Mutating a minibinder against 6-carboxy-5,6,7,8-tetrahydropterin synthase

The target was bacterial 6-carboxy-5,6,7,8-tetrahydropterin synthase.

Target sequence: MGYQVEVTDSFAAAHQLRGYQGKCENLHGHNWKVSVTLFVKQVNKIGMAIDFAEVKRILSAILQEMDHTFLNQHPHFQKNNPTSENIARYIFDQFSSHLRDKKVKVAGVSVWESENCRAIYYSSQDVVRPF

Starting binder sequence: GRRRAERLFRRFVRKLRELDPGISERVARKIVRNLAMFEDVEAGRMFIKALFSAYREEHPNMDPDTLEELQARYMKFAAEYERELERERRRERR

All structures and binding outcomes here were computed, and none was checked by experiment.

Variant 1. Following N34->T in the binder's second helix, predicted binding was enhanced. Asparagine had lain against target T69 and hydrogen-bonded to the backbone of target F70, whereas threonine packed against F70. Binder R26 also gained packing with target Q64 and a salt bridge to D67, while binder K30 shifted a hydrogen bond from the backbone of target D67 to that of E65. A compact, partly nonpolar side chain may have seated the helix better along this target loop. The variant became the parent sequence.

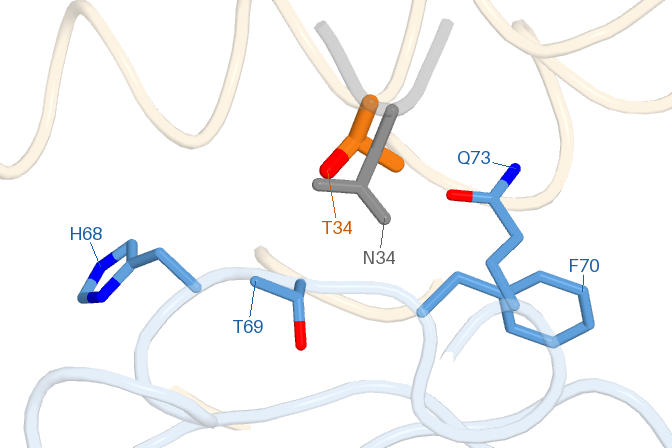
N34->T beside target H68, T69, F70 and Q73, with the old side chain in gray, the new one in orange and target residues in blue. Here and below, any dashes link polar atoms that lie close in one sampled model; the discussion ignores those that don't recur across predictions.

Variant 2. F38->A, in the loop after the binder's second helix, weakened predicted binding. The phenylalanine had rested against target F70, and with alanine the binder could not be placed reliably. A methyl group probably could not replace the contact between aromatic side chains. F38 was retained.

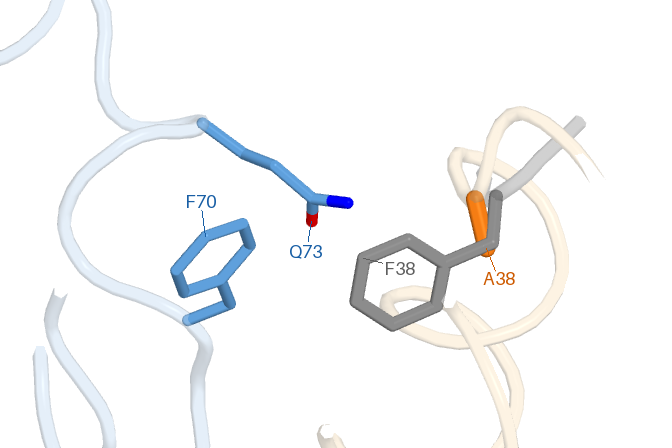
F38->A with target F70 and Q73.

Variant 3. Were F38->N adopted at the same loop position, the prediction was that the target would be held more weakly. Again no dependable binding arrangement emerged. Asparagine, being small and polar, was presumably a poor partner for the nonpolar ring of target F70. The parent sequence stood.

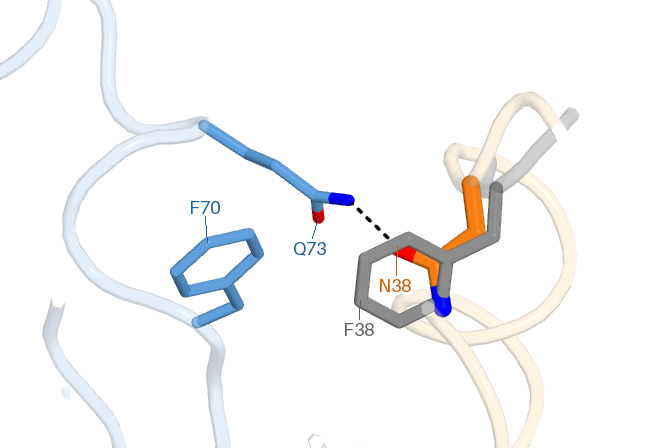
F38->N with target F70 and Q73.

Variant 4. Binding was next assessed for K30->Y in the second helix, and the variant was predicted to bind far less strongly than the parent sequence. Lysine had hydrogen-bonded to the backbone of target Q64 and E65 and leaned on target H68. The tyrosine complex was too uncertain for its contacts to be read, but a rigid ring may not have fitted where a flexible chain had reached the backbone. The mutation was discarded.

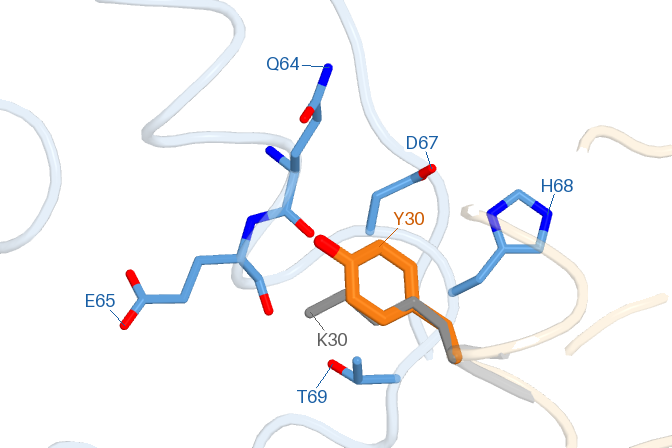
K30->Y, overlaid on the parent's pose, with target Q64, E65, D67, H68 and T69.

Variant 5. Following F47->Y in the binder's third helix, modelled binding was enhanced. The ring kept its packing against target A14, T69 and F70, and the residue gained a hydrogen bond to the backbone of target H68. The backbone of binder T34 also bonded to target Q73. Adding a polar contact without giving up aromatic packing plausibly helped, at least in this sequence background. Y47 was carried forward.

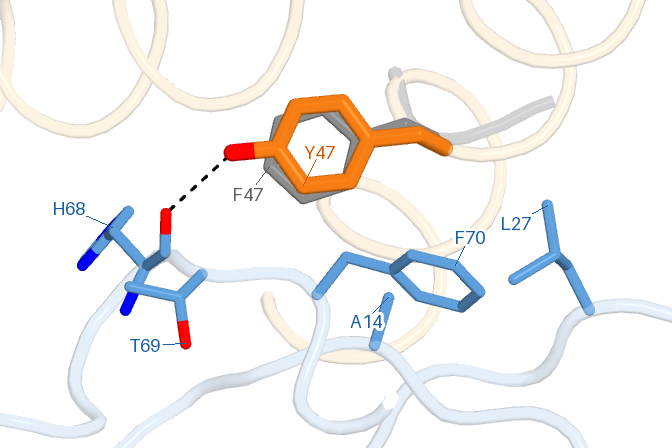
F47->Y among target A14, L27, H68, T69 and F70.

Variant 6. T34->F, in the second helix, greatly weakened predicted binding. Threonine had sat against target F70 with its backbone bonded to target Q73, and phenylalanine left the binder without a trustworthy placement. Although another ring near F70 might seem attractive, the position probably had room only for a small side chain. T34 stayed.

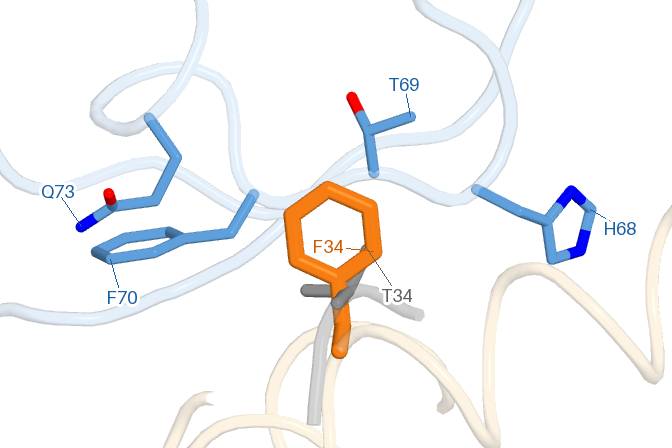
T34->F beside target H68, T69, F70 and Q73.

Variant 7. With E58->R adopted in the third helix, the target was expected to be held more tightly. Glutamate and arginine each packed against target N31 and hydrogen-bonded to it, so the direct contacts did not explain the gain. Neighbouring binder E57 picked up contact with target H30 and a bond to the N31 backbone, while binder L51 lost target A13. The charge reversal may have helped by repositioning E57. R58 entered the parent sequence.

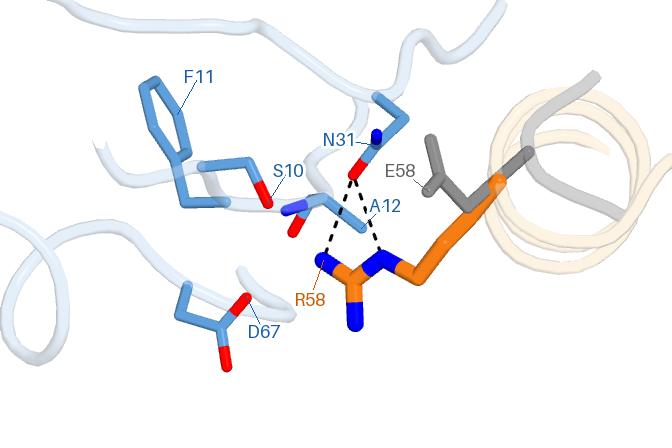
E58->R with target S10, F11, A12, N31 and D67.

Variant 8. When I31->V in the second helix was assessed, the variant was predicted to bind about as strongly as the parent sequence. Valine met target H68 as isoleucine had, and binder R26 added a hydrogen bond to target Q64. Either branched hydrophobic residue seemed sufficient to cover the histidine, and I31 was kept.

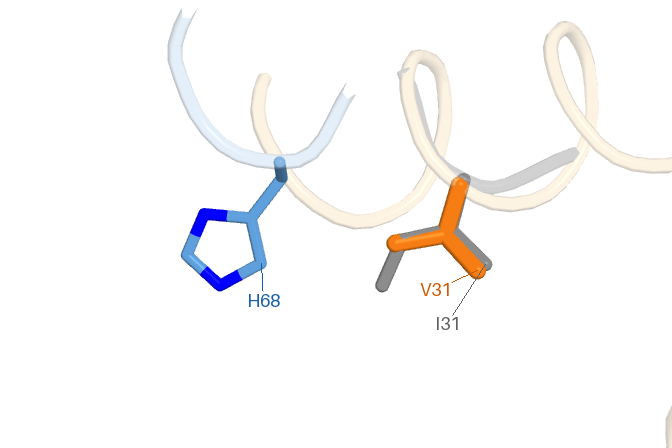
I31->V next to target H68.

Variant 9. Following K30->N in the second helix, computed binding was enhanced. Lysine had bonded to the backbone of target Q64 and E65, whereas asparagine bonded to that of Q64 and D67 and also packed against T69. Farther away, binder L51 regained target A13 and the backbone of binder A54 bonded to target N31, although binder E57 lost its contacts with H30 and the N31 backbone. A short amide appeared to match this stretch of target backbone better than a long amine or a bulky ring. N30 was carried forward.

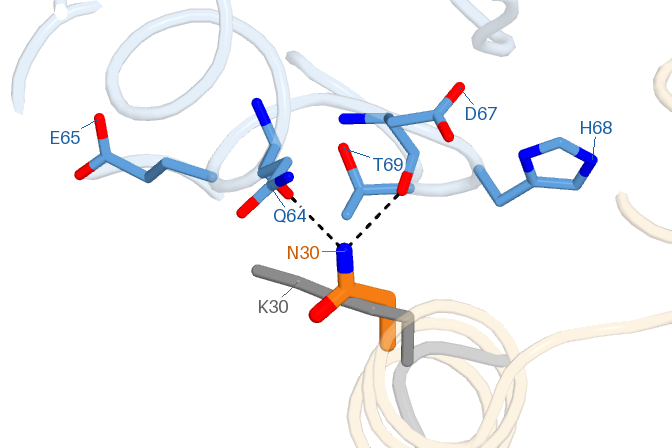
K30->N with target Q64, E65, D67, H68 and T69.

Variant 10. F38->Y, in the binder's loop, sharply weakened predicted binding. Tyrosine still lay against target F70. Binder Y55 gained contacts with target H68 and binder E57 bonded to target H30, while the newly acquired contacts of binder L51 and A54 disappeared. These exchanges did not readily explain so large a drop, though the hydroxyl may have been costly in a nonpolar spot. Together with the alanine and asparagine results, this suggested a need for a ring with no polar group. F38 remained.

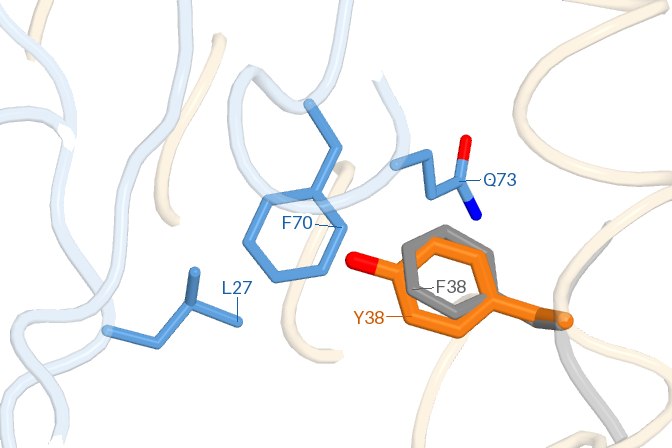
F38->Y with target L27, F70 and Q73.

Variant 11. Were A50->T adopted in the third helix, the target would be held about equally tightly, according to the prediction. Alanine had touched target L27 and H28, and threonine extended this to A14 and G29. Binder E57 gained a bond to target N31, but binder L51 lost target A13 and binder A54 lost target H30. The gains and losses may have cancelled, and the parent sequence was unchanged.

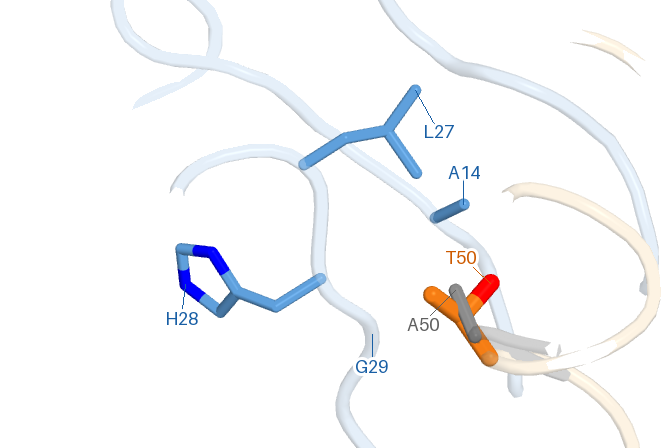
A50->T among target A14, L27, H28 and G29.

Variant 12. Binding was then assessed for the reversion Y47->F in the third helix, and the variant was predicted to bind about as strongly as the parent sequence. Phenylalanine kept the packing against target A14, T69 and F70, and rested on H68 in place of bonding to its backbone. Binder L51 lost target A13. The hydroxyl's earlier advantage thus seemed to depend on context, since it was not evident with N30 and R58 present. Y47 stayed.

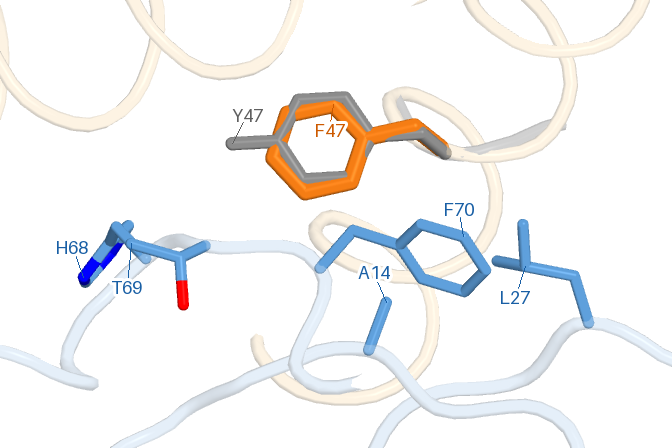
Y47->F among target A14, L27, H68, T69 and F70.

Variant 13. Following V41->I, early in the third helix, predicted binding was essentially unaltered. Neither residue made lasting contact with the target, so the extra carbon presumably had nothing to engage. V41 was retained.

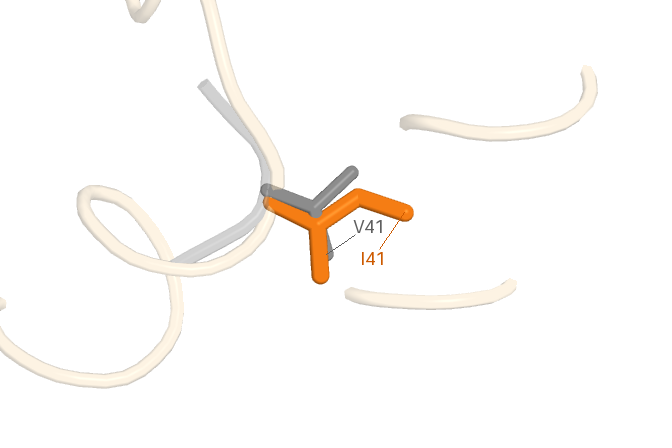
V41->I, with no target residue near enough to be drawn.

Variant 14. N61->D, in the loop after the third helix, had no appreciable effect on modelled binding. Neither the amide nor the acid touched the target consistently, and the new charge probably lay too far away to matter. The mutation was not kept.

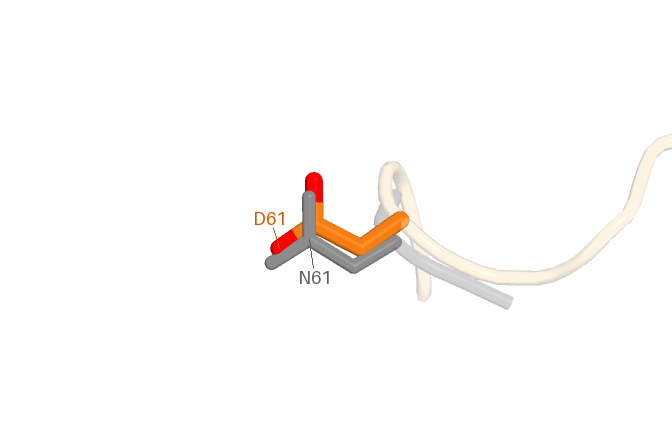
N61->D, with no target residue close enough to show.

Variant 15. With V27->A adopted in the second helix, the target was expected to be held about as tightly as before. Alanine still reached target H68, which also gained contacts from binder N30 and Y55, while the backbone of binder A54 lost its bond to target N31. Other residues around the histidine may have made up for the smaller side chain. The parent sequence kept V27.

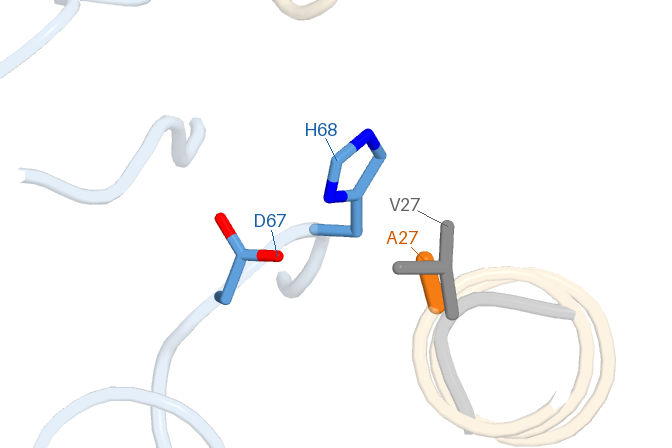
V27->A beside target D67 and H68.

Variant 16. Binding was assessed for M37->G/A50->T/A54->L, which altered the end of the second helix and the body of the third, and the variant was predicted to bind more strongly than the parent sequence. Methionine had packed against target Q73, which glycine only grazed. T50 contacted target A14 and H28, where alanine had met L27 and H28. L54 kept alanine's contacts with target G29 and H30 and its backbone bond to N31, and added packing against N31.

Elsewhere, binder F38 and M46 gained contact with target L27 and binder E57 bonded to target N31, while binder Y47 and L51 lost target A14 and A13, respectively. Larger side chains may have covered the target strand more fully, but no single mutation could be credited, and A50->T alone had made little difference. All three were carried forward.

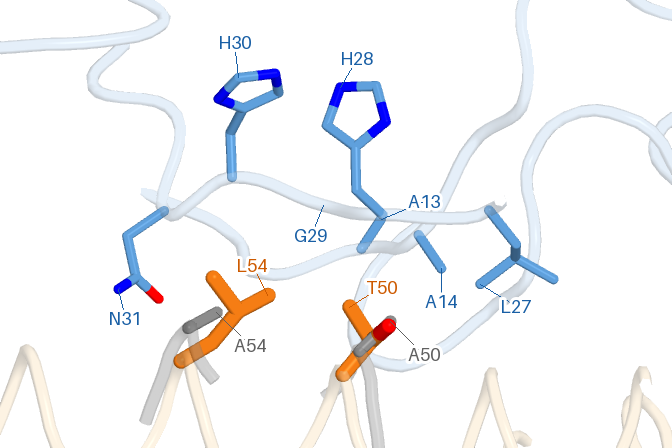
A54->L and A50->T with target A13, A14, L27, H28, G29, H30 and N31.

Variant 16 was the best design overall and was predicted to bind far better than the starting binder, with a confidently modelled interface. It carried K30->N/N34->T/M37->G/F47->Y/A50->T/A54->L/E58->R.

Final binder sequence: GRRRAERLFRRFVRKLRELDPGISERVARNIVRTLAGFEDVEAGRMYIKTLFSLYRERHPNMDPDTLEELQARYMKFAAEYERELERERRRERR

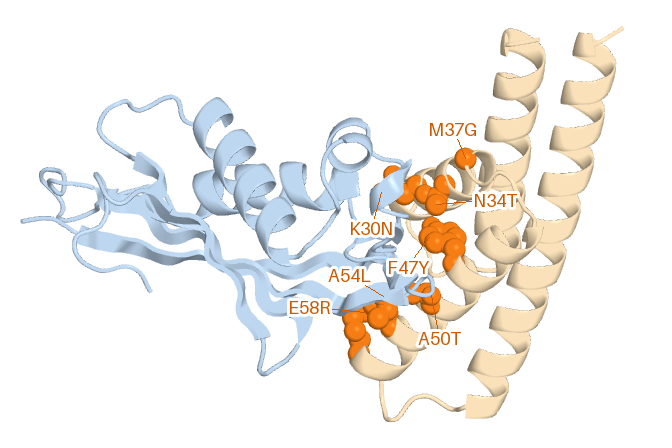
The whole final complex, with the target in pale blue, the binder in pale orange and side chains that differ from the start as orange spheres.

The predictions favored a binder that gripped both the target's D67 to F70 loop and its H28 to N31 strand. Along the loop, they favored a short amide at binder position 30 to bond with the target backbone, a compact threonine at 34, and phenylalanine at 38 against target F70. Binder R26 paired with target D67, while nonpolar residues at 27, 31 and 51 surrounded target H68, with a smaller side chain tolerated at either 27 or 31. An aromatic ring at 47 completed this patch, its hydroxyl helping in only one of the backgrounds tested.

Along the strand, the predictions favored threonine at binder position 50 and leucine at 54, as a set with glycine at 37, and arginine at 58 beside E57 to engage target N31. They argued against aromatic bulk at 30 or 34, and against shrinking F38 or making it more polar, even by a hydroxyl. Conservative mutations away from the interface, at 41 and 61, offered no predicted benefit.